# A minibinder against a Eubacteriales response regulator

The binder covered a surface of this response regulator made up of a strand, the helix on either side of it, and their connecting loops. The strand offered backbone for hydrogen bonding, while the helices presented a mix of nonpolar and charged side chains. All structures and binding effects here were computed, and no binder was made or tested.

Target sequence: MDLYSIILVDDEEEVRKSIIKKIEWQSAGFKVVGDAENGEDAIEKIEVLEPDVVLTDIRMPYMDGLALAEKIRQRYPSMKVVIFSGYDDFEYAQKAIKLNVTEYILKPVNVEELTSILKRIKSNLDREIEEKRNINRLRGKLQKEPSCIPGAVL

Starting binder: SLGFQRKNLRAQVYVLSQMSPAERQRVFRKLRRNGVRVAAPNDPDVDPEEAVRAARAFVERVLRLQ

Co-folded model of the target and the binder:
Amino acid sequence: MDLYSIILVDDEEEVRKSIIKKIEWQSAGFKVVGDAENGEDAIEKIEVLEPDVVLTDIRMPYMDGLALAEKIRQRYPSMKVVIFSGYDDFEYAQKAIKLNVTEYILKPVNVEELTSILKRIKSNLDREIEEKRNINRLRGKLQKEPSCIPGAVL
Amino acid sequence: SLGFQRKNLRAQVYVLSQMSPAERQRVFRKLRRNGVRVAAPNDPDVDPEEAVRAARAFVERVLRLQ
Repeated sequence: MDLYSIILVDDEEEVRKSIIKKIEWQSAGFKVVGDAENGEDAIEKIEVLEPDVVLTDIRMPYMDGLALAEKIRQRYPSMKVVIFSGYDDFEYAQKAIKLNVTEYILKPVNVEELTSILKRIKSNLDREIEEKRNINRLRGKLQKEPSCIPGAVL
Repeated sequence: SLGFQRKNLRAQVYVLSQMSPAERQRVFRKLRRNGVRVAAPNDPDVDPEEAVRAARAFVERVLRLQ
């Protein structure tokens, strides 16, 4: 299995470097393909790199993490977004739901916890790929017998 | 221990929405003060009533912290 790709977005360079250095990305099933210092920088890199997952802090200058998540939801609805928040702000959590973010994490988060979250995201991605493969197999069969599509009712 | 807590985001937001703004701020302040870490997936819950009960119980435990 190839590694899933991640972009890390945080306006503090030392924070980005520290997270990239401390996590065992490959053992969690990921590779870091880029990082960005704000949402606008992230959008440019996302268009080129098309990562599977974007990890973003909320508070950043220019385009914050919720604005970034909104643009991702609009243009890349399958892309997973994980938001880190250090803020006691209920409205951020409400907005995260509406923007279909994958995970909302209240900081602080240590290496073991972030690794655990990454492994959960990997499992979800693996399951989605397998579900797509199963649907395609069923569609191949159902072109001969189109009256039975198990997932279409749910 | 309330260390790393995996919660349902939709259920937690629902429970918090029933509280006053001041009480919600108190919950977040207690989480921060006590180092409680929360990761909340945004998946629809298969059993929403159970998720809401768990979220309510969690919030009540947080409010009892120092």

Residues numbered up to 66 belong to the binder, and all higher numbers to the target. A script chose the substitutions, and each variant was built on and compared with the working design, the best one up to that point.

## The helices over Phe90 and Ile97

The first variant combined V13I and A40V. Val13 had rested on Phe90, Ala93, Gln94 and Ile97, and Ala40 had shared a backbone hydrogen bond with Tyr104. The effect on predicted binding was detrimental. No reliable bound arrangement emerged, so the cause could not be traced.

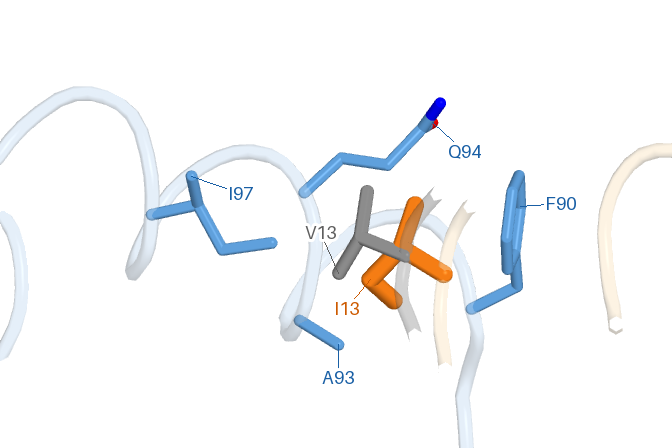
V13I with target Phe90, Ala93, Gln94 and Ile97, showing the old side chain in gray, the new one in orange and target residues in blue. Throughout, dashed lines are the polar contacts of just the one model drawn; the description keeps to bonds found in a majority of the models.

R24F and F28I changed two residues of the second helix that lay against Phe90, with Phe28 also touching Asp88. Predicted binding decreased. The binder could not be placed with confidence, leaving either substitution a possible cause.

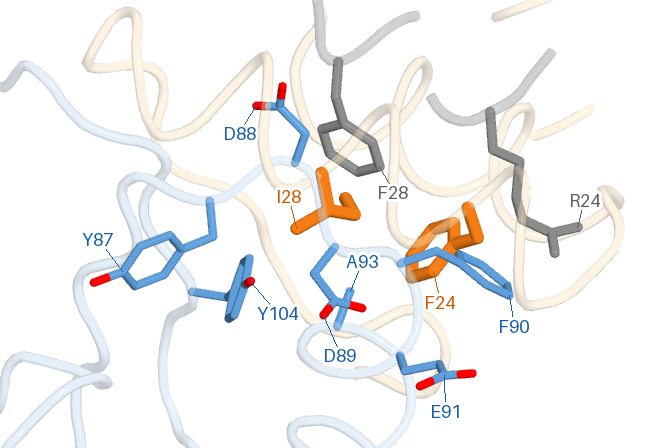
R24F and F28I overlaid on the earlier pose, near target Asp88 and Phe90.

R10Y, F28D and N42W came next. Arg10 had touched Ile97, Phe28 had met Asp88 and Phe90, and Asn42 had hydrogen-bonded to the backbone of Ile97, Val101 and Thr102. The set seemed to hurt binding in the model. Its placement was uncertain, though an aspartate near Asp88 or a bulky tryptophan against the target's loop could have been unwelcome.

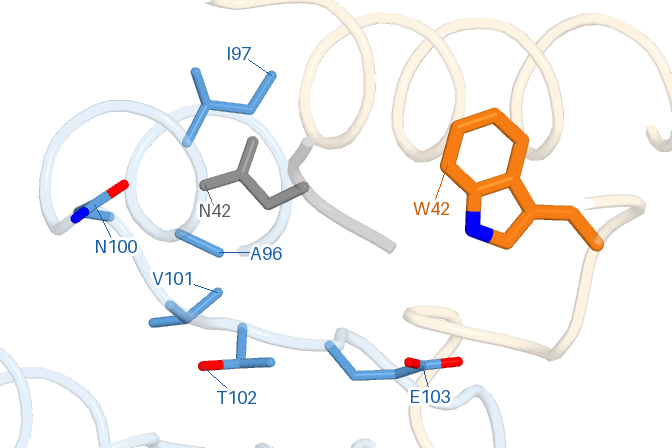
N42W overlaid on the earlier pose, near target Ile97, Val101 and Thr102.

## The strand pairing along Tyr104

V38Q and A39L altered the binder strand that paired with the target's. Val38 had packed against Leu106 and bonded to its backbone, and Ala39 had touched Ile117. The computed effect was unfavorable. No dependable complex was found; a polar group beside Leu106 or extra bulk at position 39 may have disturbed the pairing.

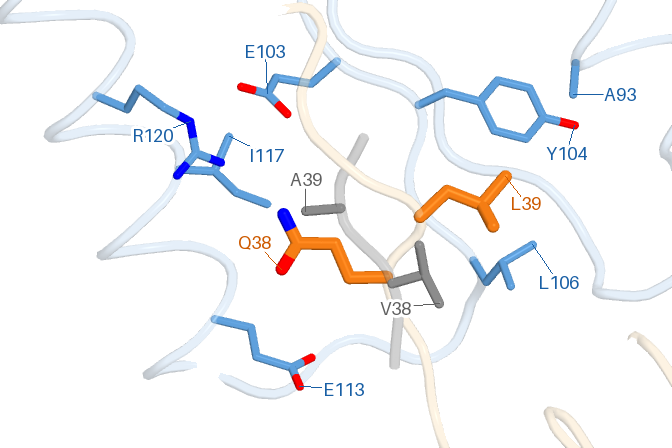
V38Q and A39L with target Tyr104, Leu106 and Ile117.

Further along that strand, A40Y and P41I replaced the alanine bonded to Tyr104 and a proline resting on Glu103. Predicted binding rose sharply, and this became the working design. Tyr40 kept the backbone bond and added packing against Tyr104 and Leu106, while Ile41 touched Glu103 and Arg120. Asn42 also gained a hydrogen bond to Asn100. The ring probably filled space that alanine had left empty, and isoleucine suits a strand better than proline, but their contributions were not separated.

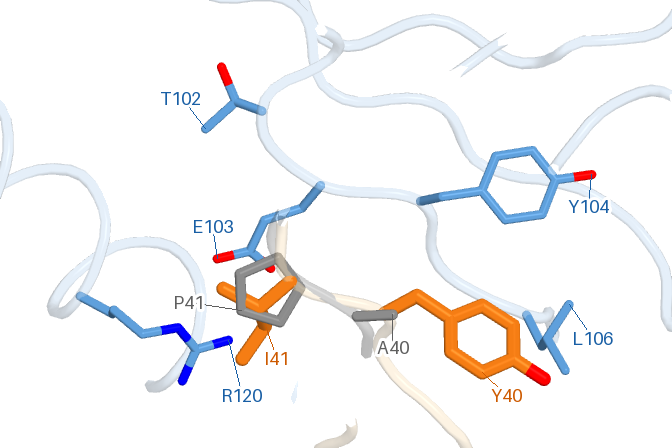
A40Y and P41I with target Glu103, Tyr104, Leu106 and Arg120.

## The flanks at Asp88 and Glu113

K7I and L31M replaced a lysine with no lasting target contact and a leucine that by then lay on Tyr87. The pair seemed to help modelled binding and was carried forward. Ile7 stayed clear of the target, and Met31 only grazed Asp88 and Leu106. Elsewhere, Leu9 reached Ala96, Ser17 reached Phe90 and Phe28 met Asp88, so the benefit may have come from a small shift in how the binder sat.

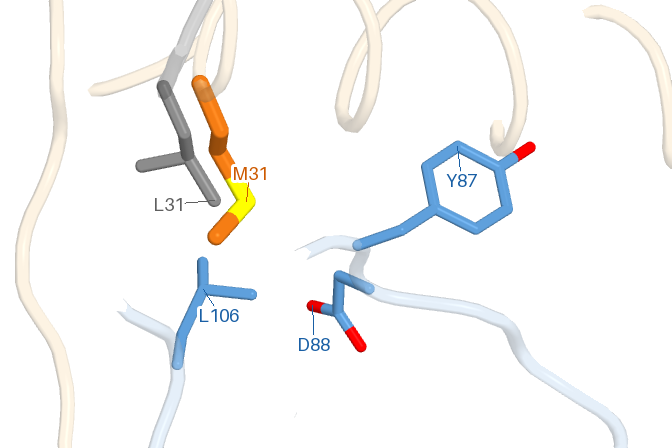
L31M with target Tyr87, Asp88 and Leu106.

F4L, L9F and V13I were tried together. Phe4 had covered Glu113 and Ile117, Leu9 had met Ala96 and Ile97, and Val13 had touched Phe90, Ala93 and Ile97. The effect on predicted binding was strongly detrimental. Leu4 kept the same partners, Phe9 added Ala93 and Tyr104, and Ile13 added Gln94. However, Ser17 left Phe90, and Tyr40 lost a hydrogen bond it had formed with Asp88. The larger side chains may have nudged the first helix out of position.

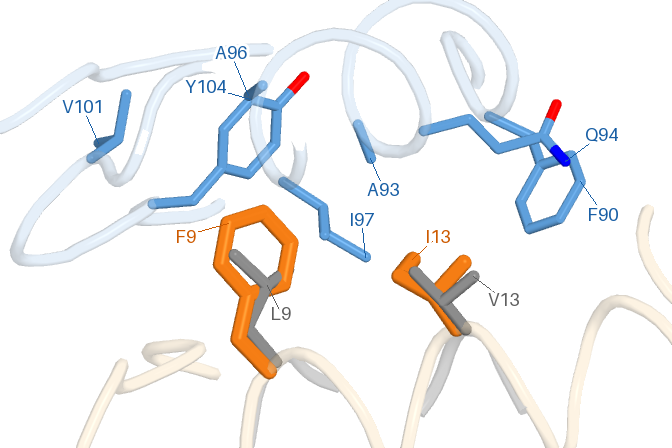
L9F and V13I with target Phe90, Ala93, Ile97 and Tyr104.

F4Y and F28I changed the rings lying on Glu113 and Ile117 and on Asp88 and Phe90, respectively. Computed binding was about the same, and the working design was retained. Tyr4 touched only Glu113, and Ile28 moved to Tyr87. Tyr40 again lost its bond to Asp88, suggesting that this bond was dispensable or that new contacts with Tyr87 made up for it.

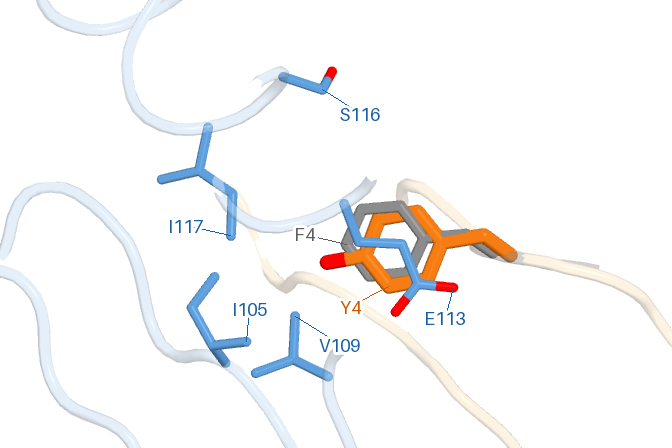
F4Y with target Glu113 and Ile117.

F4R, F28R and N42S replaced the same two rings and the asparagine bonded to the backbone of Val101 and Thr102. They seemed to hurt predicted binding badly. Arg4 left Ile117 but formed a salt bridge with Glu113 and hydrogen bonds to the backbone of Leu106 and Pro108. Arg28 touched only Asp88, and Ser42 preserved the asparagine's contacts. Exposed polar interactions, which compete with water, were perhaps poor compensation for nonpolar packing.

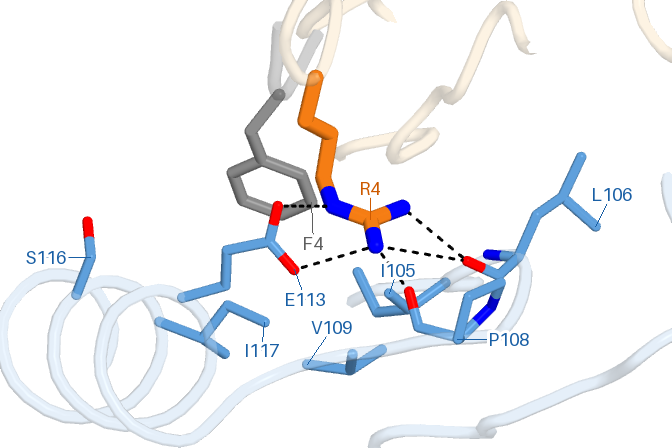
F4R with target Leu106, Pro108, Glu113 and Ile117.

F4T, Y40I and D43G followed. Phe4 had lain on Glu113 and Ile117, Tyr40 had packed and hydrogen-bonded with Asp88 and Tyr104, and Asp43 had no steady partner. The modelled effect was severely unfavorable. No trustworthy placement remained, plausibly because two large interface rings had been removed at once.

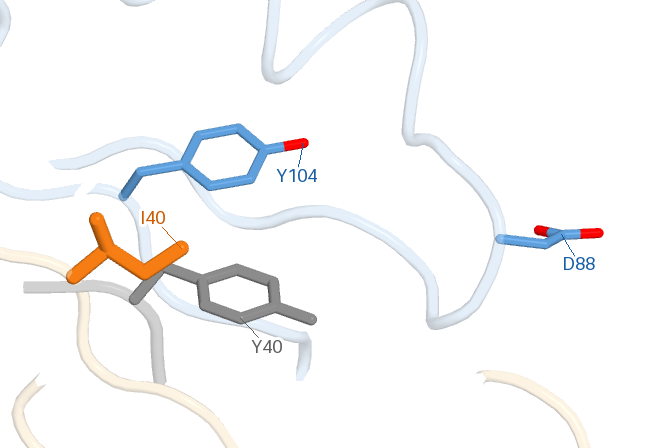
Y40I with target Asp88 and Tyr104.

## Around Ile97 and Glu103

L9F, F28L and D45S replaced the leucine on Ala96 and Ile97, the ring on Asp88 and Phe90, and an aspartate that brushed Arg127. Predicted binding fell steeply. Phe9 spread onto Ala93, Val101 and Tyr104, Leu28 kept only Asp88, and Ser45 made no steady contact. As in the earlier L9F variant, Ser17 left Phe90, hinting that phenylalanine was too bulky here, although it was never tried alone.

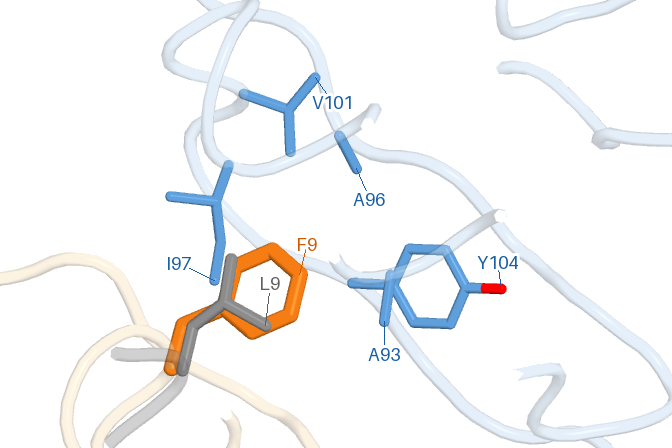
L9F with target Ala93, Ala96, Ile97, Val101 and Tyr104.

R10D and D43S changed the arginine on Ile97 and a loop residue without a lasting contact. The pair seemed to hurt computed binding. Asp10 hardly reached Ile97, Ser43 stayed free, and the Ser17 contact with Phe90 and Tyr40 contacts with Asp88 disappeared. Aspartate probably could not replace the long hydrocarbon stem of arginine.

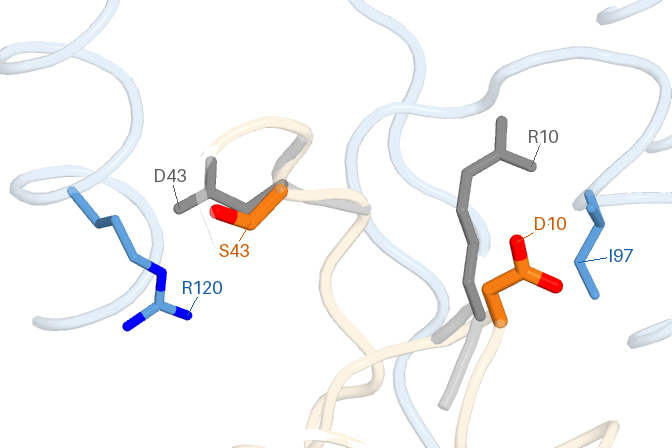
R10D and D43S with target Ile97 and Arg120.

M31Y and A39E enlarged two lightly engaged residues: Met31 had grazed Asp88 and Leu106, and Ala39 had skimmed Glu103, Tyr104 and Ile105. The effect on predicted binding was highly detrimental. Tyr31 packed on Asp88 and Leu106, while Tyr40 stopped packing on Asp88. Glu39 formed a salt bridge with Arg120 but sat against Ile105, Ile117 and the like-charged Glu103. Repulsion and partial burial of its charge may have outweighed the bridge.

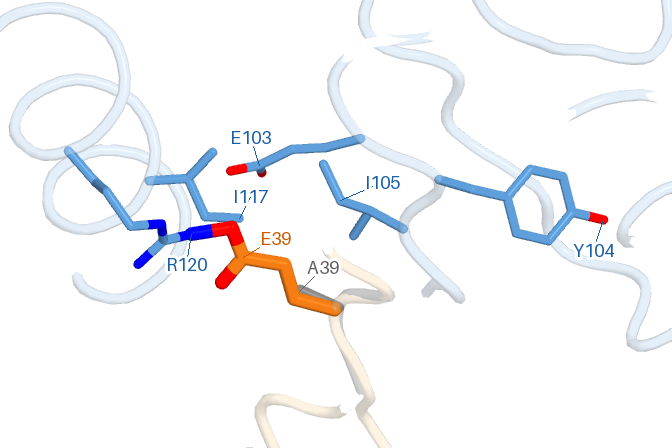
A39E with target Glu103, Ile105, Ile117 and Arg120.

L9Q and R10G changed neighbors that both rested on Ile97, with Leu9 also on Ala96. Modelled binding dropped greatly. The complex was too uncertain to read, but glutamine is a polar partner for this nonpolar patch, and glycine removes a side chain and tends to destabilize helices.

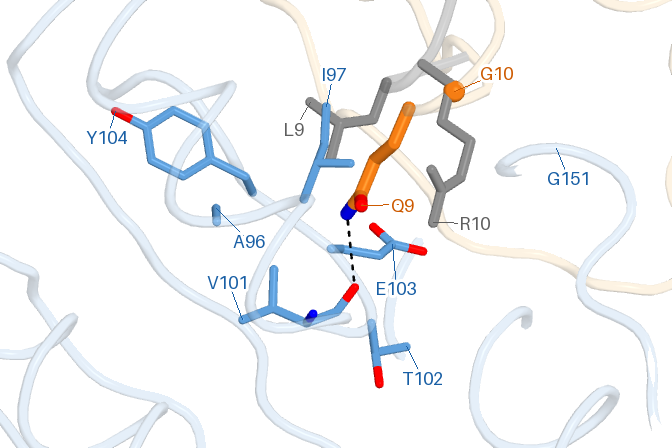
L9Q and R10G with target Ala96, Ile97 and Tyr104.

## The rim from Pro108 to Phe90

L16E, R37Y and I41L replaced the leucine on Phe90, the arginine salt-bridged to Glu113, and the isoleucine on Glu103 and Arg120. They seemed to hurt predicted binding considerably. Glu16 still touched Phe90 but brought negative charge near Asp88, Tyr37 traded the salt bridge for packing on Pro108, and Leu41 kept the same partners. Both electrostatic changes were plausible causes.

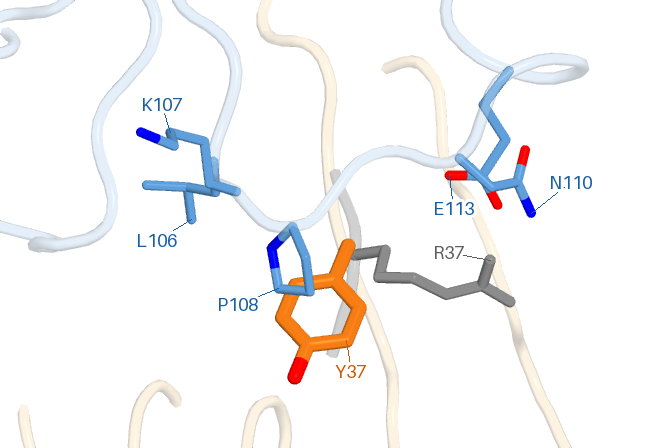
R37Y with target Leu106, Pro108 and Glu113.

R10F and R32I removed two arginines, one lying on Ile97 and one barely reaching Tyr87. The computed effect was markedly unfavorable. Phe10 stayed on Ile97 and Ile32 packed against Asp88 and Leu106, while Ser17 left Phe90 and Tyr40 left Asp88. Losing positive charge near an acidic surface may have mattered, but the contacts did not explain so large a drop.

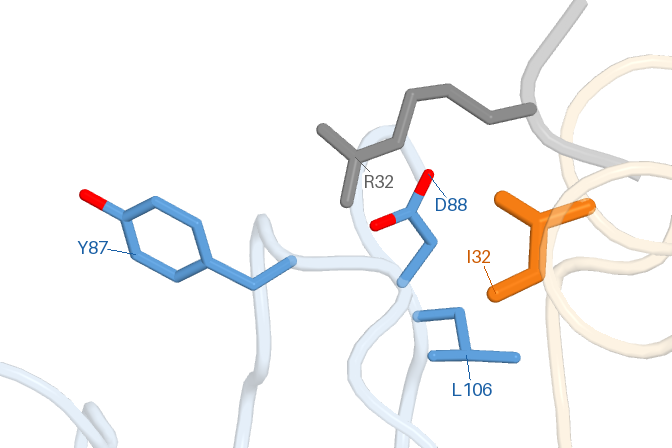
R32I with target Tyr87, Asp88 and Leu106, the old binder overlaid on the new pose.

Q25E, F28W and V52R changed the ring on Asp88 and Phe90, along with two helix residues that had no steady target contact. Predicted binding increased, and all three were kept. Trp28 packed on Asp88 but not Phe90, and neither Glu25 nor Arg52 engaged the target. The contacts gave no clear reason for the gain.

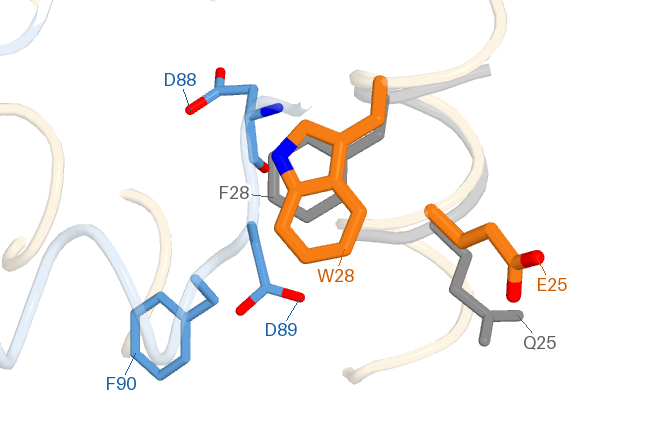
F28W and Q25E with target Asp88, Asp89 and Phe90.

## The whole interface

The best design carried K7I, Q25E, F28W, L31M, A40Y, P41I and V52R. It was predicted to bind far better than the starting binder, with a confidently modelled interface.

Final binder: SLGFQRINLRAQVYVLSQMSPAERERVWRKMRRNGVRVAYINDPDVDPEEARRAARAFVERVLRLQ

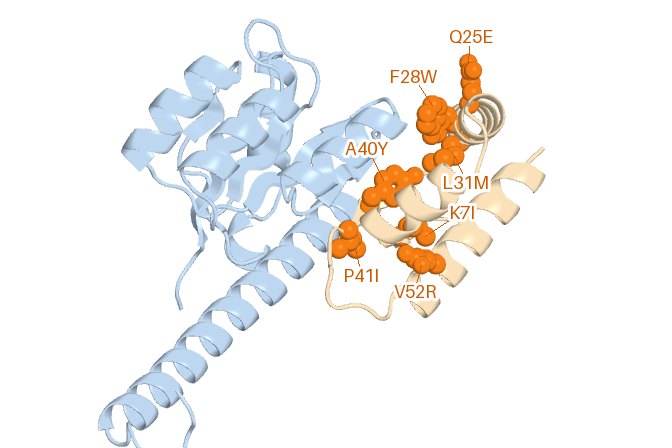
The final complex, with the target in pale blue, the binder in pale orange and side chains that differ from the start as orange spheres.

Since substitutions always came in groups, preferences at single positions remained inferences. The predictions favored a binder strand paired with the target's, through backbone bonds from Val38 to Leu106, Tyr40 to Tyr104 and Asn42 to Thr102. The largest gain came with an aromatic residue at position 40 and isoleucine at 41, while position 39 did best as a small alanine.

Beside the strand, the models favored moderately sized aliphatic residues, Leu9, Val13 and Leu16, over the patch from Phe90 to Ile97, with Arg10 and Arg24 alongside. On the other flank, they favored an aromatic residue at position 4 and Arg37 paired with Glu113. Position 28 accepted several large hydrophobic residues, with tryptophan in the best design.

Predicted binding suffered in variants that put acidic groups near Asp88 or Glu103, placed phenylalanine or glutamine at position 9, replaced Arg10, or exchanged interface rings for polar side chains. Additional contacts, even salt bridges, did not by themselves make a better design.